Interviewer: A phenylalanine sits on a helix of this target, a RidA family protein from Streptomyces, in a site that mixes nonpolar side chains with charged ones.

The target sequence is: MTDAVRKVVTGAPWEEQFGYSRAVELPNGLVLVSGCTSVIGGQIAGGGPYEQAINSFNVAFDALKKLDLGPEDVVRTRMYITHARDVDEVGRAHKELFEAVRPAASMIIVSGFVDPSLVVEVEVEAYRSGAE

The starting minibinder, 70 residues long, is: GMRTYYANFDMFVGGQDIHAFVVVKVPDDEPVTDDELIRRGTAKGMEIAAFKDSYENAASIEVKIKQRRR

A model of the two together, with the target as the first chain:
């Protein structure tokens, strides 16, 4: 029996509690990565919005790596921030990571996240191309 | 123009695998070795507190360099 949809699960308690996967790859090659925040080794890594953005994207990249994909396969990013003043720091992180890739991107101000020390959450979508 | 390299750090810290991805950019006319890319990638990663903590406390570290195609 072959499952045409691949899923990445990390064992994080929220995945079981709320019934979600870290990432899902569809048969057509579209990959959806769940929202990632600055959690490293199971602990919140605080710091400012630039650092949290870098950490959050690296959580997403770890999920892509488990599917043999990387940042170069990212076609869409969404950056959720709690404070409008943090746009430039989060944008700087995004530019550093994606300037060569240039995915479609959104930056959105939200009221907050599940833990109040978090000021950034990111989502990525990737696409498995057939050729280099 | 610039060439883009990815430095992928796999760090084993406190019984857990921690992965960090660092982007290193190099001018097209500058020759560079993997060792130099690792040094630059490490230095850039150390600007991030969580990376620094993982790197300095890792029992083992593997770094792989990949040049972005295109």
């Amino acid at each position: 029996m072959t499952d045409a949809v691949r899923k990445v699960v990390t064992g994080a308690p929220w995945e079981e509690q709320f019934g979600y996967s870290r990432a899902v790859e569809l048969p057509n090659g579209l990959v959806l990565v769940s929202g990632c925040t600055s959690v490293i080794g199971g602990q919140i890594a605080g710091g400012g919005p630039y650092e949290q953005a870098i950490n959050s994207f690296n959580v997403a990249f770890d999920a892509l790596k488990k599917l043999d994909l990387g940042p170069e396969d990212v076609v869409r990013t969404r950056m959720y921030i709690t404070h409008a003043r943090d746009v430039d720091e989060v944008g700087r992180a995004h530019k550093e990571l994606f300037e060569a890739v240039r995915p479609a991107a959104s930056m959105i101000i939200v009221s907050g996240f599940v833990d109040p020390s978090l000021v950034v959450e990111v989502e990525v979508e990737a696409y498995r191309s057939g050729a280099e | 123009g610039m060439r883009t390299y990815y430095a992928n750090f796999d760090m084993f810290v406190g019984g857990q695998d921690i992965h960090a991805f660092v982007v290193v950019k190099v001018p097209d006319d500058e020759p560079v070795t993997d060792d130099e890319l690792i040094r630059r990638g490490t230095a850039k990663g150390m600007e991030i507190a969580a990376f620094k903590d993982s790197y300095e406390n890792a029992a083992s570290i593997e770094v792989k360099i990949k040049q972005r195609r295109r």

What kind of evidence do we have about that phenylalanine, F61, and its surroundings?

Designer: Every structure and outcome here is computed, and none is measured. Each design makes one mutation in the binder and is compared with the running best, initially the starting sequence.

Interviewer: The binder's loop residue I48 rests against target Y50, E51 and I54. What does I48F do?

Designer: It is predicted to destabilize the complex severely, leaving no reliable binding pose. A rigid aromatic ring may fit this helical surface less well than the smaller, branched isoleucine.

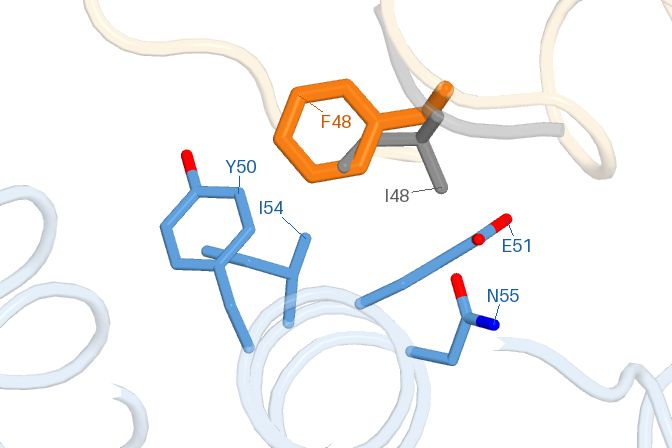
I48F beside target Y50, E51, I54 and N55, with the old side chain gray, the new one orange and target residues blue. In every panel, a dashed line is a polar contact in that particular model; the text counts only contacts that most of the models share.

Interviewer: F21, on the binder's second strand, touches target F61 and P71 and makes a backbone hydrogen bond to N58. How about F21H?

Designer: A large destabilization is predicted, and the binder's placement becomes uncertain. Histidine keeps a ring but adds polar nitrogens, which probably suit this nonpolar patch poorly.

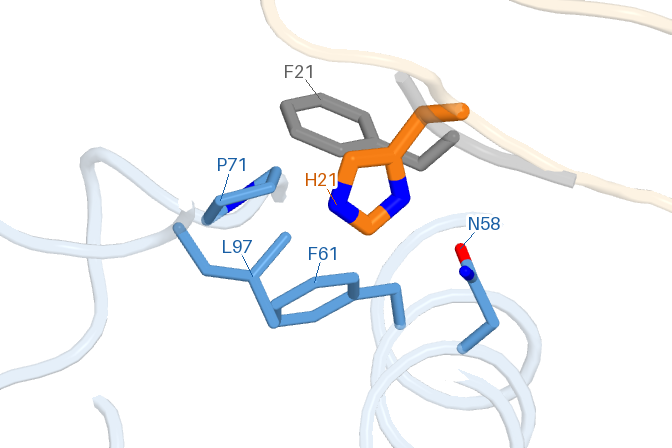
F21H laid onto the earlier design's pose, with target N58, F61, P71 and L97.

Interviewer: On the same strand, I18 lies against target I40. What happens with I18Q?

Designer: Predicted stability is about the same, so isoleucine stays. Glutamine only grazes I40, which suggests that the original contact contributes little.

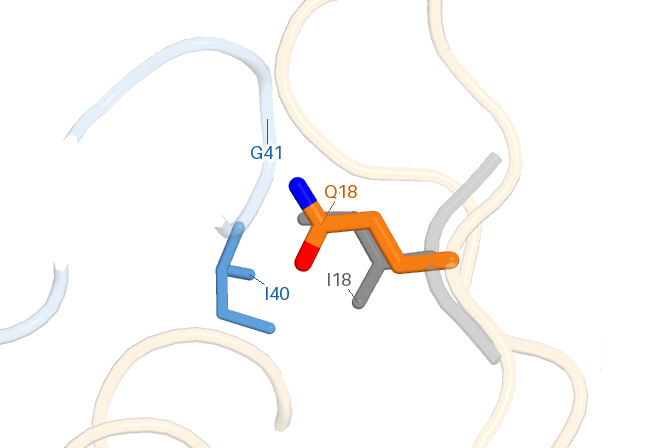
I18Q near target I40 and G41.

Interviewer: Y6, on the binder's first strand, leans on target E72. And Y6F?

Designer: That is predicted to destabilize the complex greatly, with no dependable pose. Only the hydroxyl is removed, so it may serve a polar role, though the starting contacts show no hydrogen bond for it.

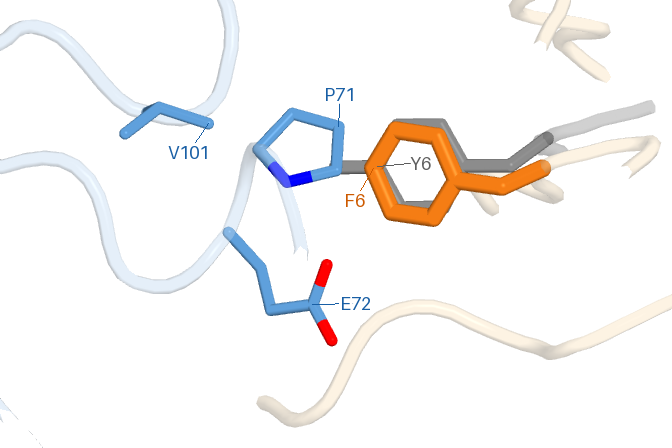
Y6F with target P71, E72 and V101.

Interviewer: Nearby, binder T4 touches target A100. How does T4R fare?

Designer: The prediction is a far less stable complex, with no clear docking arrangement. Arginine's charge or the loss of a strand-favoring threonine might matter, but the contacts don't settle it.

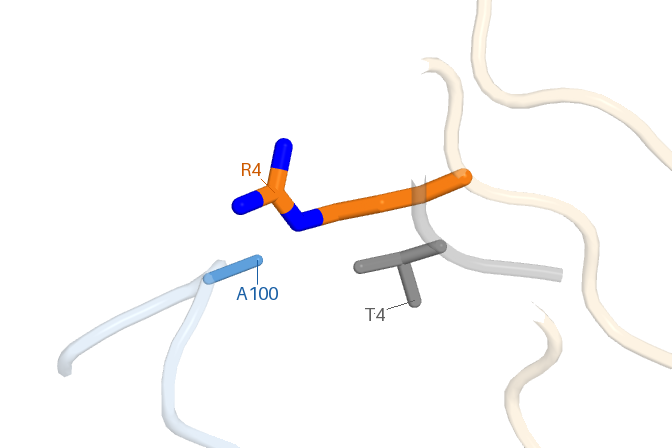
T4R next to target A100.

Interviewer: Q16, on the binder's second strand, sits against G41 in a target loop. What about Q16Y?

Designer: Tyrosine is predicted to destabilize the complex sharply. No trustworthy pose emerges, so I can only infer that a broad ring fits awkwardly against the loop's backbone.

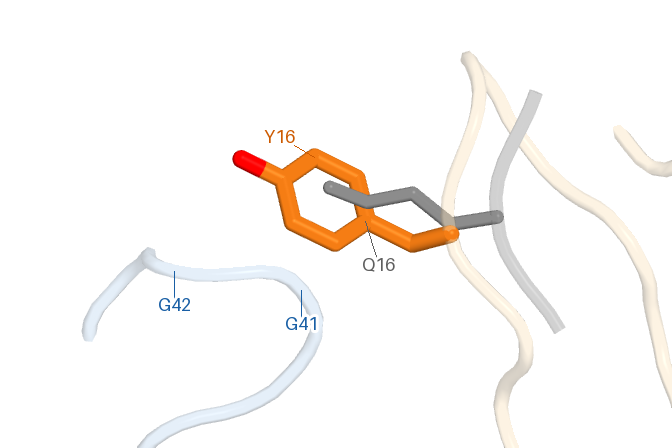
Q16Y beside target G41 and G42.

Interviewer: Back at binder I18, which meets target I40, what does I18M give?

Designer: A large predicted destabilization, and no settled pose. The contacts don't explain why glutamine is tolerated and methionine isn't, but being nonpolar is evidently not enough here.

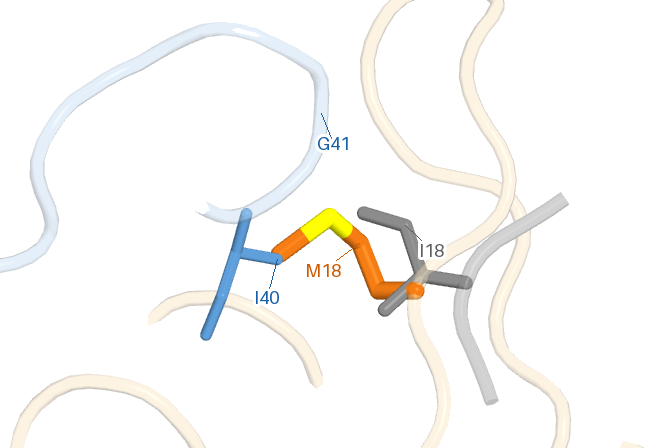
I18M with target I40 and G41.

Interviewer: Q16K puts a positive charge where the binder's glutamine meets target G41. What follows?

Designer: The complex is predicted to be much less stable, and its arrangement is unresolved. Lysine cannot accept hydrogen bonds through its side chain as glutamine can, which might matter near exposed backbone.

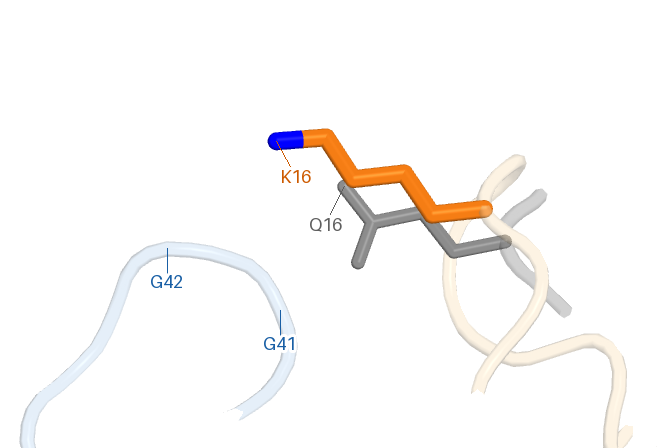
Q16K near target G41 and G42.

Interviewer: H19, also on the binder's second strand, contacts target D62 and K65. What of H19E?

Designer: It is predicted to destabilize the complex heavily, and the binder has no reliable position. Glutamate could in principle pair with K65, but repulsion from D62 may outweigh that.

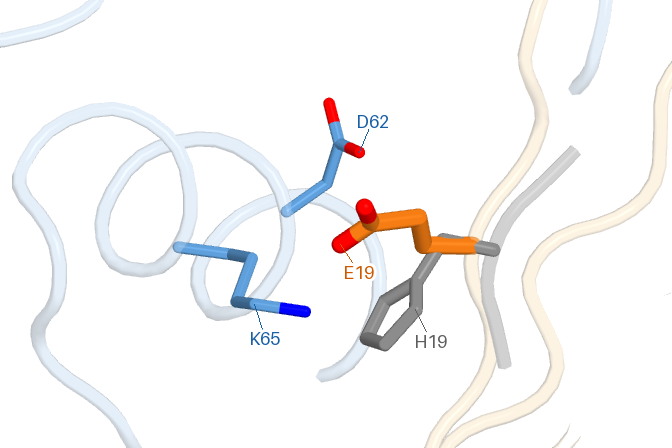
H19E with target D62 and K65.

Interviewer: And Q16M, replacing the glutamine against target G41 with a side chain of similar length?

Designer: Strong destabilization is predicted, without a dependable pose. Matching glutamine's reach seems insufficient, which hints that its amide matters.

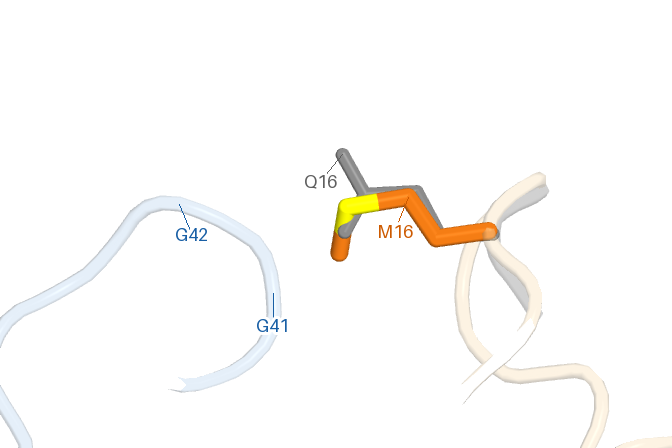
Q16M overlaid on the earlier design's pose, beside target G41 and G42.

Interviewer: Q16N keeps the amide at that contact with target G41 but shortens the side chain. How does it compare?

Designer: Asparagine is predicted to destabilize the complex, though less than the other replacements so far. The pose is still uncertain. Perhaps the amide helps but needs glutamine's extra carbon to sit properly.

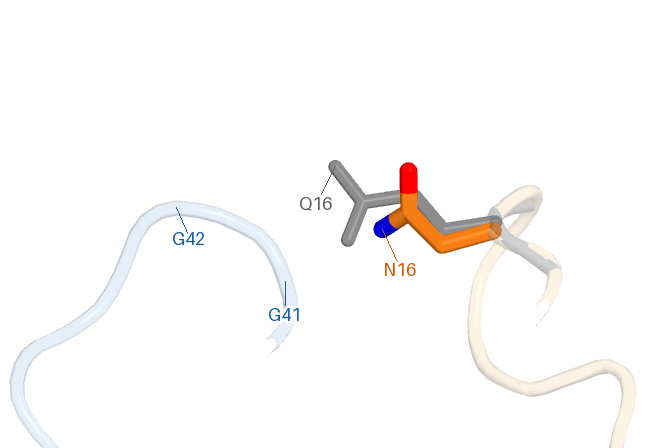
Q16N alongside target G41 and G42.

Interviewer: What about Q16H, which trades the glutamine touching target G41 for a polar ring?

Designer: It brings a large predicted loss of stability and no clear pose. Histidine can donate and accept hydrogen bonds, but possibly with unsuitable geometry here. The starting design remains the running best.

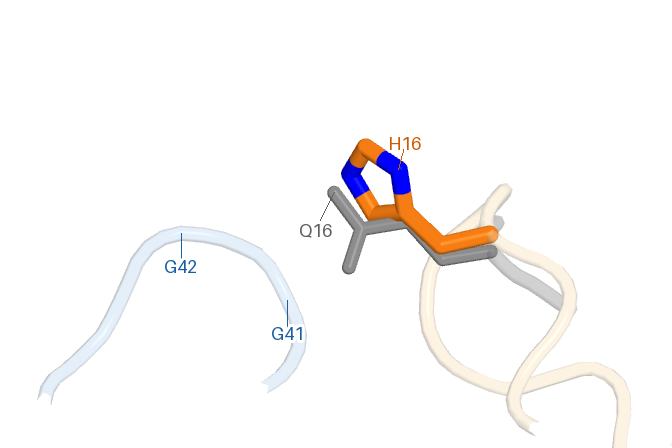
Q16H next to target G41 and G42.

Interviewer: A20, on the binder's second strand, just brushes target N58. What does A20W do?

Designer: It is predicted to stabilize the complex, and this design becomes the running best. Tryptophan lies against target N55 and N58, probably covering helix surface that alanine cannot reach. Elsewhere, binder Y6 gains a hydrogen bond to the backbone of target L97, and binder H19 and A49 gain backbone hydrogen bonds to target D62 and E51, respectively. The salt bridge from binder D10 to target K65 is lost.

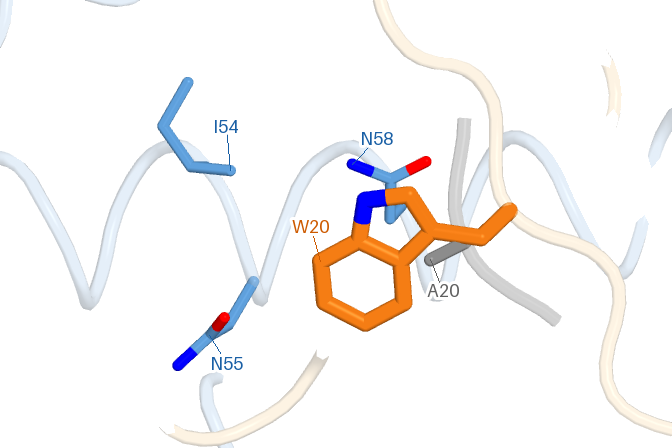
A20W with target I54, N55 and N58.

Interviewer: In that design, binder F21 touches target F61, K65, G70 and P71, and keeps its backbone bond to N58. What happens with F21V?

Designer: Valine is predicted to stabilize the complex greatly, so it joins W20 in the running best. It retains the backbone bond and the contacts with F61 and P71. Binder D10 regains its salt bridge, while Y6 loses its bond to target L97. A compact, nonpolar residue that favors strands may let the sheet settle more comfortably against the target.

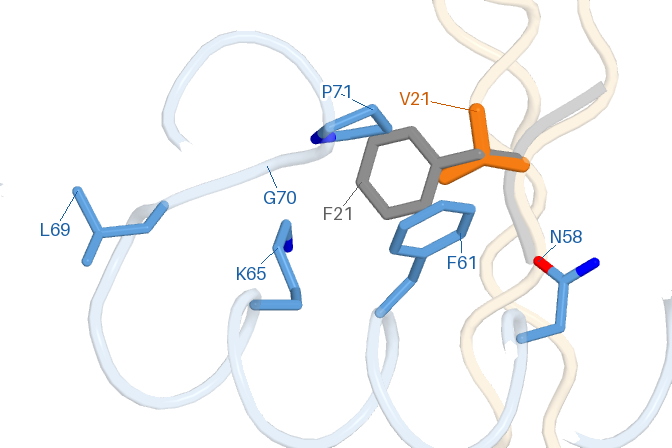
F21V among target N58, F61, K65, L69, G70 and P71.

Interviewer: D10, on the binder's first strand, now pairs with target K65. How does D10P fare?

Designer: Destabilization is predicted, so aspartate stays. Proline makes no lasting target contact, although binder W20 picks up target I40. Losing the charge pair could be responsible, as could putting a residue without a backbone NH into a strand.

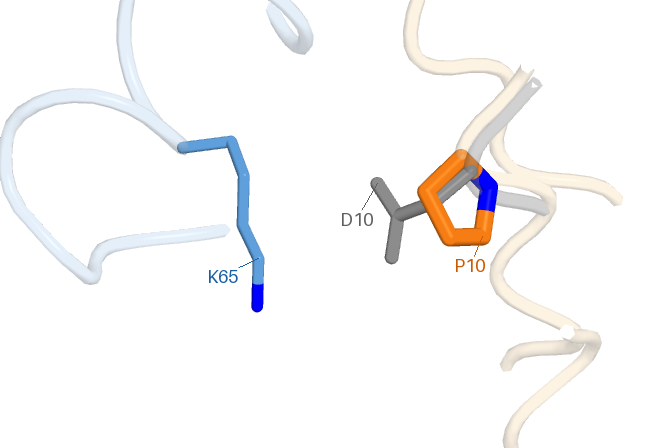
D10P beside target K65.

Interviewer: And T4W, where the binder's threonine rests on target A100?

Designer: Predicted stability hardly moves, and threonine is kept. Tryptophan reaches target E99 as well as A100, and binder H19 gains contact with target F61. There appears to be room for bulk in this design, but little reward for it.

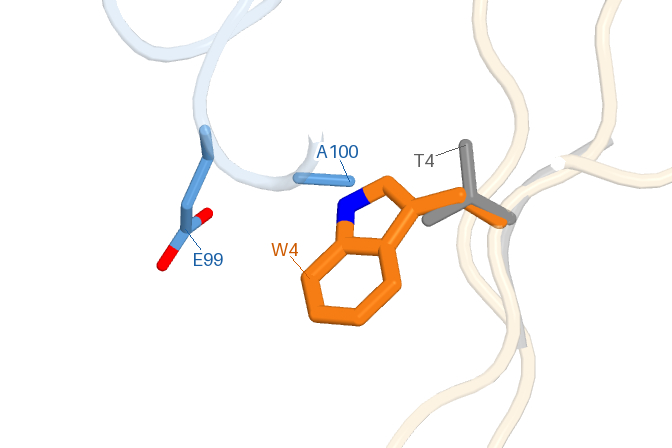
T4W near target E99 and A100.

Interviewer: K25, on the binder's second strand, forms a salt bridge with target E99. What about K25R?

Designer: It is predicted to leave stability essentially unchanged, so lysine remains. Arginine keeps the bridge and also lies against E99, while binder I48 loses contact with target E51. Either positive side chain seems to serve.

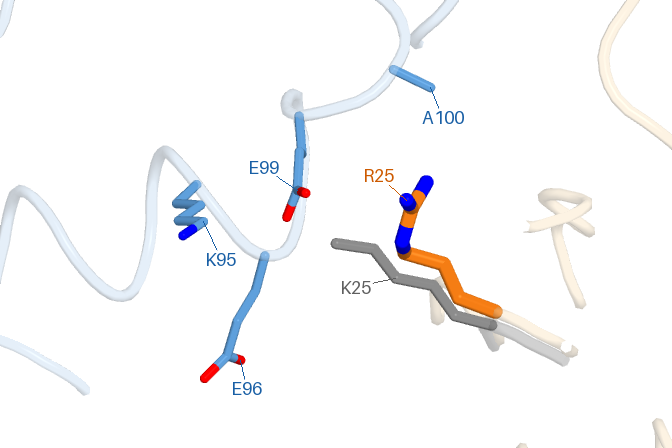
K25R with target K95, E96, E99 and A100.

Interviewer: S54, on the binder's second helix, scarcely reaches target I40. What does S54L give?

Designer: This mutation is predicted to stabilize the complex and is carried forward. Leucine settles against I40, plausibly giving that loop residue the nonpolar partner that a small, polar serine cannot provide.

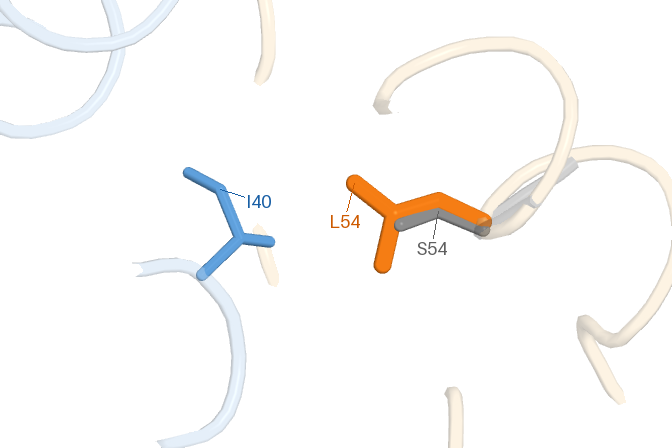
S54L beside target I40.

Interviewer: With that leucine present, binder K25 still pairs with target E99. How does K25R compare in this setting?

Designer: The complex is predicted to be about as stable as the running best, which keeps its lysine. Arginine again holds the bridge and rests on E99, while binder R68 loses contact with target E72. The charge probably matters more than the group carrying it.

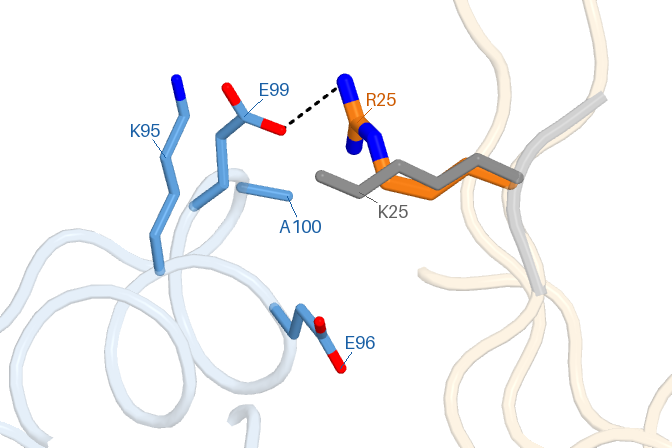
K25R alongside target K95, E96, E99 and A100.

Interviewer: Which design ranks best overall?

Designer: A20W/F21V/S54L, which is predicted to stabilize the complex greatly relative to the start and has a confidently modelled interface.

Its sequence is: GMRTYYANFDMFVGGQDIHWVVVVKVPDDEPVTDDELIRRGTAKGMEIAAFKDLYENAASIEVKIKQRRR

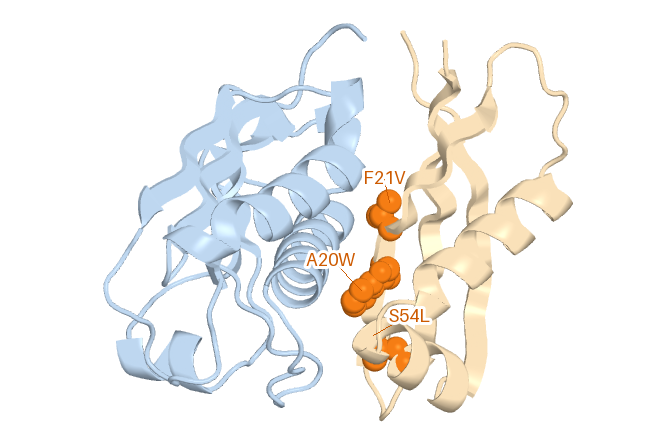
The whole final complex, with the target pale blue, the binder pale orange and the side chains that differ from the start as orange spheres.

Interviewer: So what does this target want from a binder?

Designer: The predictions favor a strand laid along the target's helix, with backbone hydrogen bonds from binder H19 to target D62 and from binder V21 to target N58. They favor tryptophan at binder position 20, over target N55 and N58, and a compact nonpolar side chain at 21, against target F61 and P71. Further nonpolar contacts join binder V23 to target L97, binder I48 to target I54, and binder L54 to target I40.

Around these, binder K25, K44 and K66 pair with target E99, E96 and E72, respectively, and arginine serves about equally at 25. Binder R68 and R69 add hydrogen bonds involving backbone at target A100 and E72. The predictions also favor keeping the binder's Y6, D10 and Q16, although the latter two are not among the best design's steady contacts.

As for what to avoid in the binder, they argue against histidine at 21, glutamate at 19, phenylalanine at 48 or 6, methionine at 18, arginine at 4 and proline at 10. Apart from the proline, those warnings come from the starting design, as does the preference for Q16, so they may weigh differently in a complex predicted to be more stable.